Side-chain swaps in a minibinder against a Parabacteroides DUF4369 domain-containing protein

Target sequence: MKRFYLFLSILFLTIFMSSCSNDPSNPSPEEGYSKLIIKAETKSANEPTEEIIFTGDDILWFNGTTKEIRFKDNYYQQNSISLYANIKFYLDDKYLFSTLTRVSDVNSQIFNSPVFYYSIIENKFFINDGYPDIAVLGSLTEIQKIRDENMQAIANEWDKFIGYMKKVNKYKE

Starting binder, 66 residues: MSLKEILAFLMAIMKILEKILQKVRAMPPSEENKKIIKILVKIFRKVSKIYWRLLYIYIKLEEKEQ

Structure prediction before any mutation:
């Protein structure tokens, strides 16, 4: 009888220690099989450092048709994304690709490469092949061709990101 | 009115609409607020389409002058 509570206590401590471990080995089973981490460089010119801005655990889902990425509730309350010029996606400590960042505000540039952005109009976050959405630009074939070429340049890495989202059952269409 | 001045005017309208939209969304939910949001989103989408299409034209004209 007392061994059962001891087992439960040891299991609980093991989970905590795995989270605090400095061992570079594989993550514990309870952290999942793959680790998606998104980092950004701080905008400080004197001492640029990278920080984690979100992880795969923060994501509810990604929709491959609409390009919407949905976060767990508490992320929307942090407007920290406007502090970063771009973000980097890592899977299992391997760099995949970068995106630009865009908060729906003063910057009036057309982006034809991968971008992570917040739309004030939609009240949604997106990871898309450009900004603004191609429909807003009249679905211009010449722009879409450029965006397709830039996505092709990262196609293998993008497919790994999509594969991760499917594997963790967070991919929609 | 020049193309650059038209773009600045449209951008100013979009900024005002965004500010109003943010304030209405911060209010307690209500049927009136949902209708207001819907209207503001429709207006913003129309202005935004015009703005971005004109901005693309402006950028192409600037590229030719260089």
């Amino acid at each position: 009888m007392k061994r059962f509570y001891l087992f439960l206590s040891i299991l609980f401590l093991t989970i905590f220690m795995s989270s605090c471990s400095n061992d570079p080995s594989n993550p514990s089973p309870e952290e999942g099989y793959s680790k998606l981490i998104i980092k950004a460089e701080t905008k400080s010119a004197n001492e640029p450092t990278e920080e984690i801005i979100f992880t795969g655990d923060d994501i509810l889902w990604f929709n491959g048709t609409t390009k919407e990425i949905r976060f767990k509730d508490n992320y929307y309350q942090q407007n920290s994304i406007s502090l970063y010029a771009n973000i980097k996606f890592y899977l299992d400590d391997k760099y995949l690709f970068s995106t630009l960042t865009r908060v729906s505000d003063v910057n009036s540039q057309i982006f034809n490469s991968p971008v992570f952005y917040y739309s004030i109009i939609e009240n949604k976050f997106f990871i898309n092949d450009g900004y603004p959405d191609i429909a807003v630009l009249g679905s211009l074939t010449e722009i879409q061709k450029i965006r397709d070429e830039n996505m092709q340049a990262i196609a293998n890495e993008w497919d790994k990101f999509i594969g991760y989202m499917k594997k963790v059952n967070k991919y929609k269409e | 009115m020049s193309l650059k001045e038209i773009l600045a005017f449209l951008m100013a309208i979009m900024k005002i609409l965004e500010k109003i939209l943010q304030k209405v969304r911060a209010m307690p939910p209500s049927e009136e607020n949902k209708k207001i949001i819907k209207i503001l989103v429709k207006i913003f989408r129309k202005v935004s389409k015009i703005y971005w299409r004109l901005l693309y034209i402006y950028i192409k004209l600037e590229e030719k002058e260089q």

The binder meets the target with two helices. Helix 1 lies along target V106, I120 and I121. Helix 2 runs from target I121 and E122, past the loop residues S108 to I110, Y131 and P132, to a mostly hydrophobic patch around V136, L137, L140 and I143. All structures and effects on binding here come from prediction, and none is measured. Each round changes the running best, initially the starting binder, and is compared with it.

Round 1 is L21Q, at a helix 1 leucine that rests against target I121. The variant comes out far behind in the prediction and is not kept. The model cannot place it reliably, so its contacts are unknown. A polar amide is probably a poor partner for the isoleucine.

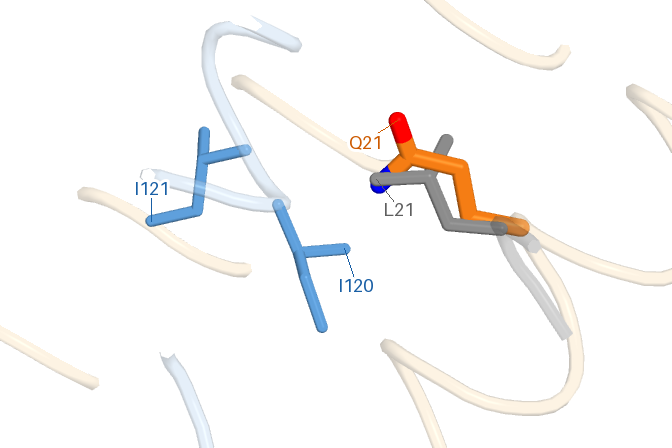
L21Q laid onto the earlier pose near target I120 and I121, with the old side chain gray, the new one orange and target residues blue. In every panel, a dashed line is a polar contact in that particular model; the discussion ignores those that don't recur across predictions.

Round 2 tries R25E. This helix 1 arginine hydrogen-bonds to the backbone of target I120 and I121 and touches N123. The swap is expected to hurt, and R25 stays. No dependable pose emerges, but glutamate cannot donate hydrogen bonds to backbone carbonyls, which may explain the loss.

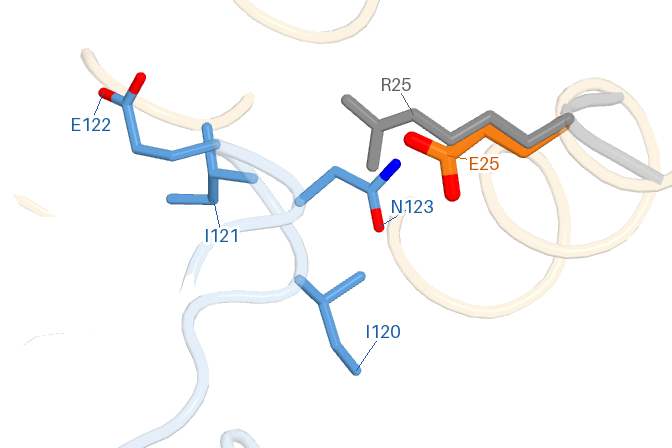
R25E overlaid on the earlier pose, with target I120, I121, E122 and N123.

In round 3, Y56A removes a helix 2 ring that contacts target I110, L140 and I143 and hydrogen-bonds to E142. The variant is inferior by the score and is dropped. Its placement is uncertain; presumably a methyl group leaves the hydrophobic patch uncovered.

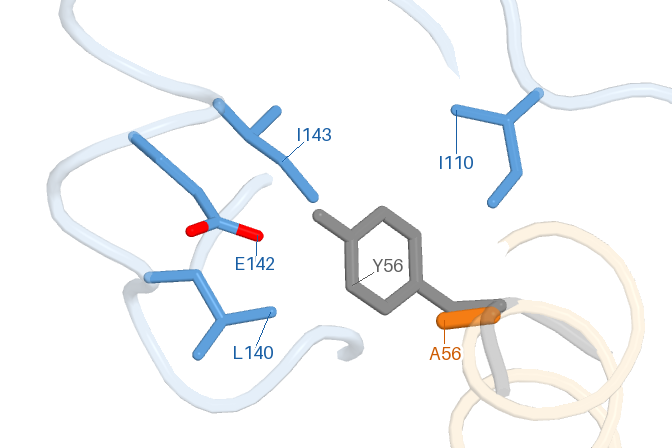
Y56A overlaid on the earlier pose, with target I110, L140, E142 and I143.

Round 4 replaces the same tyrosine through Y56K. This is expected to reduce affinity, so the tyrosine remains. Again there is no trustworthy pose. Lysine could in principle pair with target E142, but a thin, charged chain seems a poor substitute for a ring among hydrophobic residues.

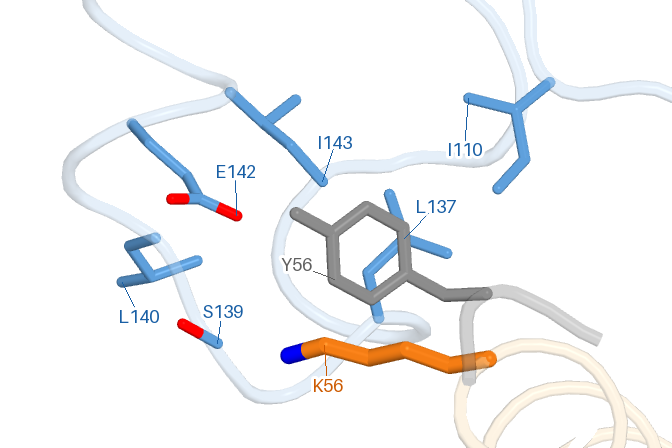
Y56K with target I110, L137, L140, E142 and I143.

Round 5 makes M11F+E18V on helix 1. M11 only grazes target V106 and S108, while E18 hydrogen-bonds to target S104 and touches I120. The pair comes out ahead in the prediction and becomes the running best. F11 lies against target V106, N107 and S108, and V18 against V106 and I120. More nonpolar cover around V106 plausibly outweighs the lost hydrogen bond, though neither swap can be credited alone.

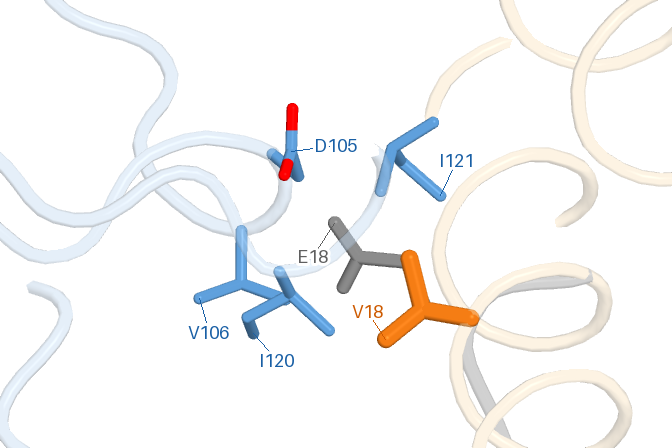
E18V with target D105, V106, I120 and I121, the old binder laid onto the new pose.

Round 6 is K4H+R25L. K4 has no consistent target contact, and R25 bonds to the backbone of target I120 and I121. The result is expected to be a much weaker binder and is discarded. The model finds no reliable pose. Given round 2, the loss of arginine's hydrogen bonds is the likelier cause, but K4H is not tested separately.

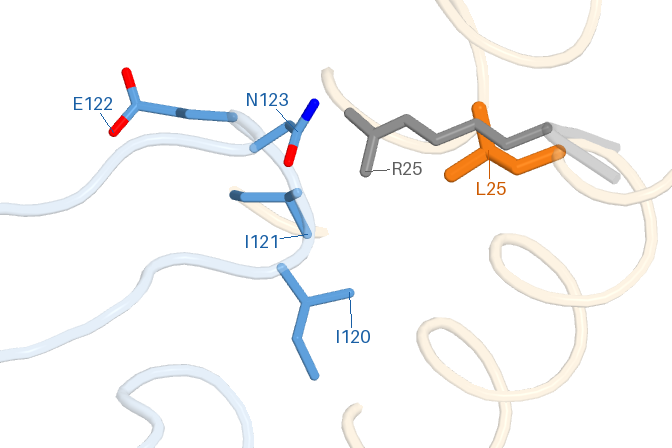
R25L with target I120, I121, E122 and N123.

Round 7 tests Q22L, where the helix 1 glutamine leans on target I120. The prediction is essentially unchanged, and Q22 stays. Leucine touches the same isoleucine, so extra hydrophobicity appears to add little here.

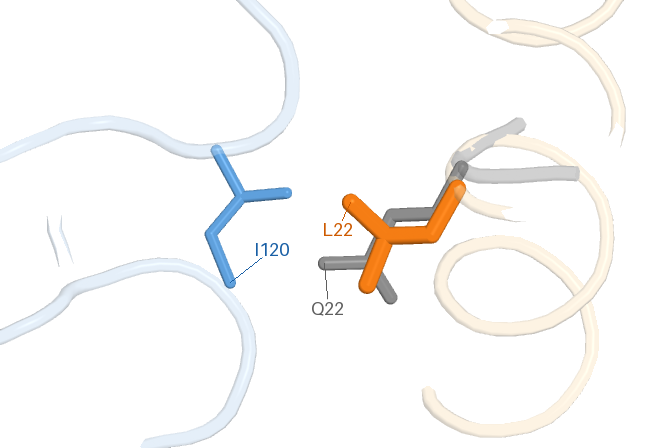
Q22L beside target I120.

Round 8 brings K49R to a helix 2 lysine that just brushes target V136. The two designs are about level by the score, and the swap is not adopted. Arginine also only skims V136, while binder V18 picks up target I121. One long cation seems as good as another beside this valine.

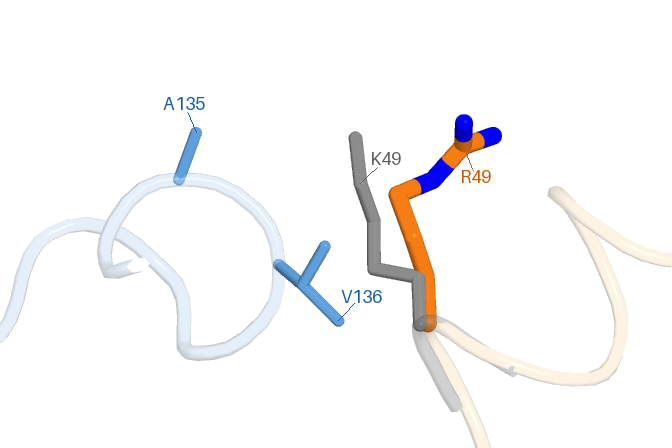
K49R near target A135 and V136.

Round 9 combines K60R+E63V near the end of helix 2. K60 forms a salt bridge with target E142, and E63 has no lasting contact. Together they are expected to hurt and are left out. R60 keeps the salt bridge and V63 stays clear of the target, so the contacts do not explain the decline.

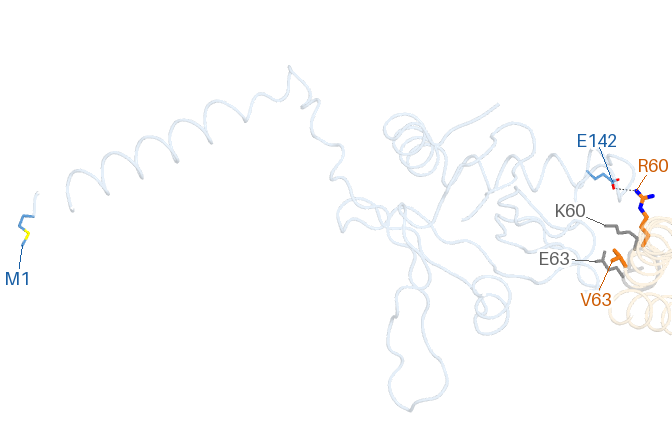
K60R+E63V with target M1 and E142.

Round 10 returns to the leucine against target I121 with L21F. The variant falls behind in the prediction, and L21 is retained. Phenylalanine still touches I121, but binder R25 loses its hydrogen bond to that residue's backbone. The ring may be too bulky, so with round 1 this suggests that both size and hydrophobicity matter.

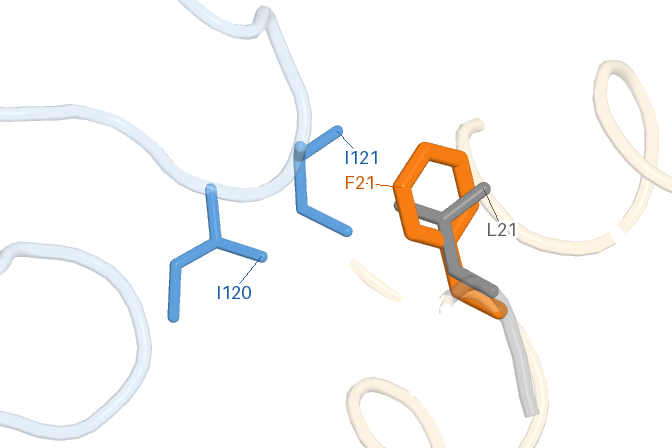
L21F beside target I120 and I121.

Round 11 is W52Y, at a helix 2 tryptophan that spans target N107 to I110, Y131, P132 and V136. The swap is expected to enhance affinity and joins the running best. Tyrosine keeps I110, Y131, P132 and V136 and adds a hydrogen bond to the N107 backbone. Binder R53 gains a bond to the target A135 backbone, and binder L55 reaches target I110. A smaller ring with a hydroxyl probably suits this hydrophobic site with its polar rim.

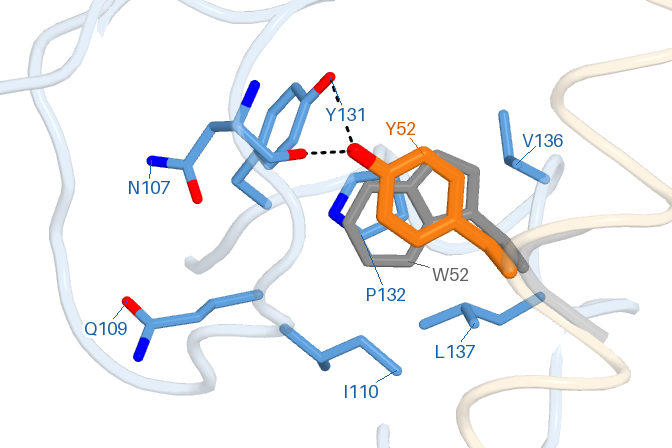
W52Y with target N107, Q109, I110, Y131, P132, V136 and L137.

Round 12 applies K49P to the lysine that brushes target V136. The variant is superior by the score and is carried forward. Proline sits properly against V136, binder M14 and F44 gain target V106, and binder Y51 bonds to the target N107 backbone. Proline usually strains a helix, but here its compact ring, or a small bend, may allow a closer fit than lysine or arginine does.

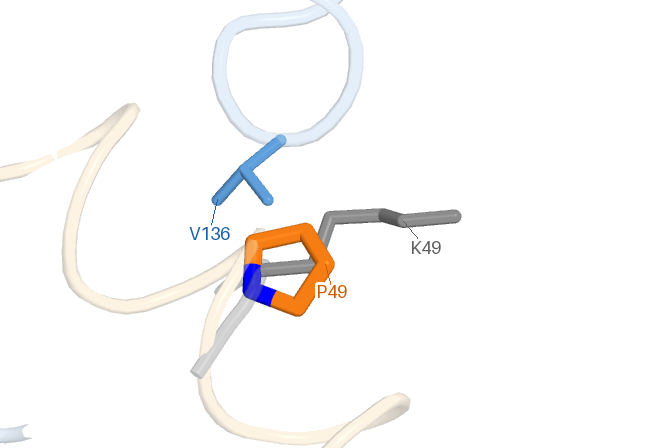
K49P beside target V136.

Round 13 tries Y52S. The tyrosine now bonds to the backbone of target D105 and N107 and contacts P132 and V136. The prediction puts the variant far behind, and Y52 stays. Serine makes only glancing contact with target I110, P132, V136 and L137, while binder P49 loses V136 and Y51 loses its N107 bond. A hydroxyl apparently needs the ring to fill the site and reach the loop.

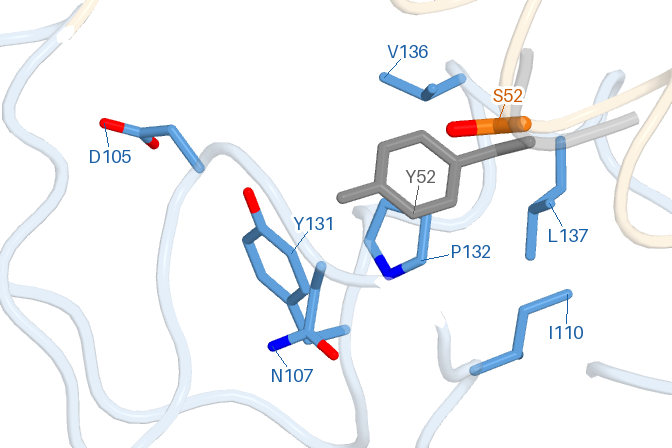
Y52S with target D105, N107, I110, Y131, P132, V136 and L137.

Round 14 makes I20E, at a helix 1 position with no regular target contact. The swap is expected to help and enters the running best. Glutamate does not touch the target either, although binder L21 gains target I120. The contacts offer little explanation; a charged residue may simply suit this position away from the interface.

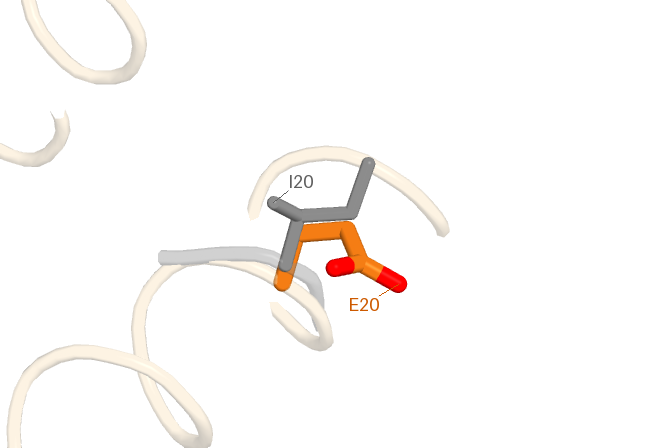
I20E, with no target residue close enough to draw.

Round 15 is F11L, replacing the ring against target V106, N107 and S108. Predicted affinity hardly moves, and F11 remains. Leucine retains only V106, which suggests that the ring's other contacts are dispensable.

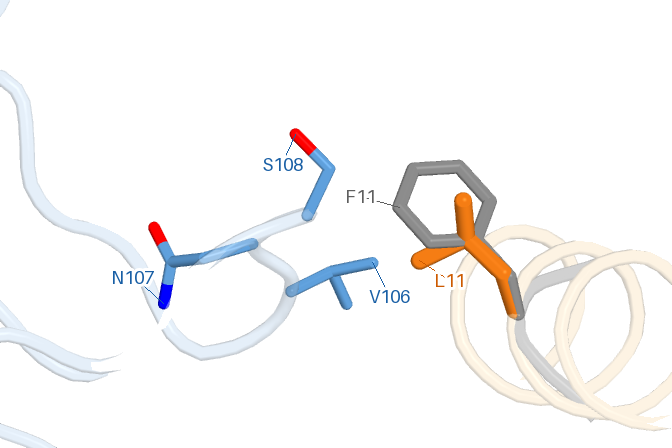
F11L with target V106, N107 and S108.

Round 16 tests Y51K, at the helix 2 tyrosine bonded to the target N107 backbone. It is expected to reduce affinity sharply and is set aside. Lysine forms a salt bridge with target D105 and a hydrogen bond to S108, and binder Y52 gains target I110. However, binder F11 loses target V106 and N107, and M14 loses V106. The new polar pairings seem to come at the cost of helix 1's hydrophobic hold.

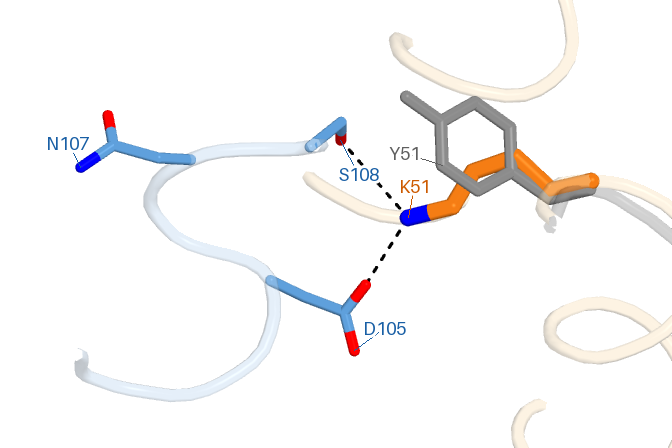
Y51K with target D105, N107 and S108.

Round 17 introduces Y56I, at the tyrosine that covers target I110, L140 and I143 and bonds to E142. The variant is far inferior by the score and is not kept. Isoleucine contacts target I110, L137 and I143 but misses L140 and E142. Binder Y52 gains target I110 and L137, while M14 and F44 lose V106 and Y51 loses its N107 bond. Hydrophobicity alone seems insufficient: like alanine and lysine, isoleucine lacks tyrosine's combination of ring and hydroxyl.

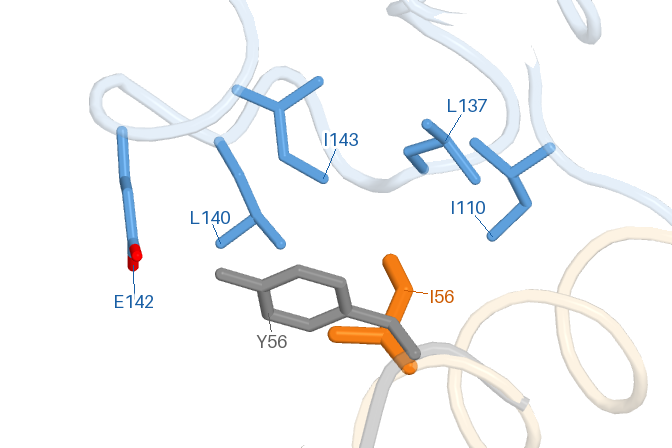
Y56I with target I110, L137, L140, E142 and I143.

The best design overall is that of round 14, carrying M11F+E18V+I20E+K49P+W52Y. It comes out far ahead of the start in the prediction, with a confidently modelled interface.

Final sequence: MSLKEILAFLFAIMKILVKELQKVRAMPPSEENKKIIKILVKIFRKVSPIYYRLLYIYIKLEEKEQ

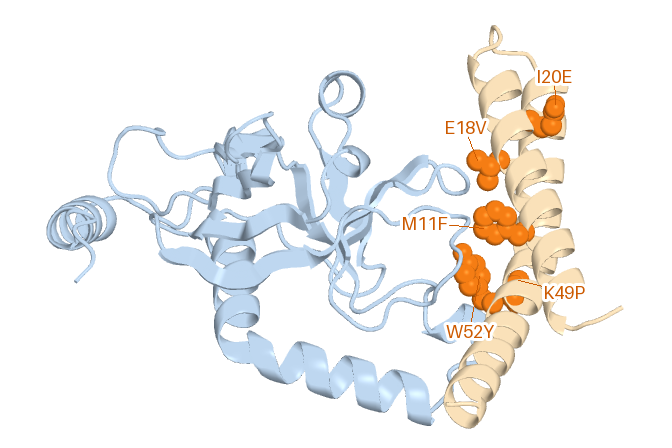
The final complex, with the target pale blue, the binder pale orange and side chains that differ from the start as orange spheres.

On helix 1, the predictions favor a nonpolar face against target V106, I120 and I121: phenylalanine or leucine at binder position 11, together with valine at 18, and leucine at 21. Arginine at 25 supplies hydrogen bonds to the target backbone. Position 22 accepts glutamine or leucine, and position 20, off the interface, does better as glutamate than as isoleucine.

On helix 2, they favor tyrosines at 51 and 52 to bond with the backbone of the target's D105 to N107 stretch, tyrosine at 56 to cover the I110, L140 and I143 patch while reaching E142, and proline at 49 against V136. Binder R45 and K60 pair with target E122 and E142, and R53 bonds to the A135 and V136 backbone, though none is tested alone. The predictions argue against glutamine or phenylalanine at 21, giving up R25, and replacing the three tyrosines with the non-aromatic side chains tried, even when that creates a salt bridge.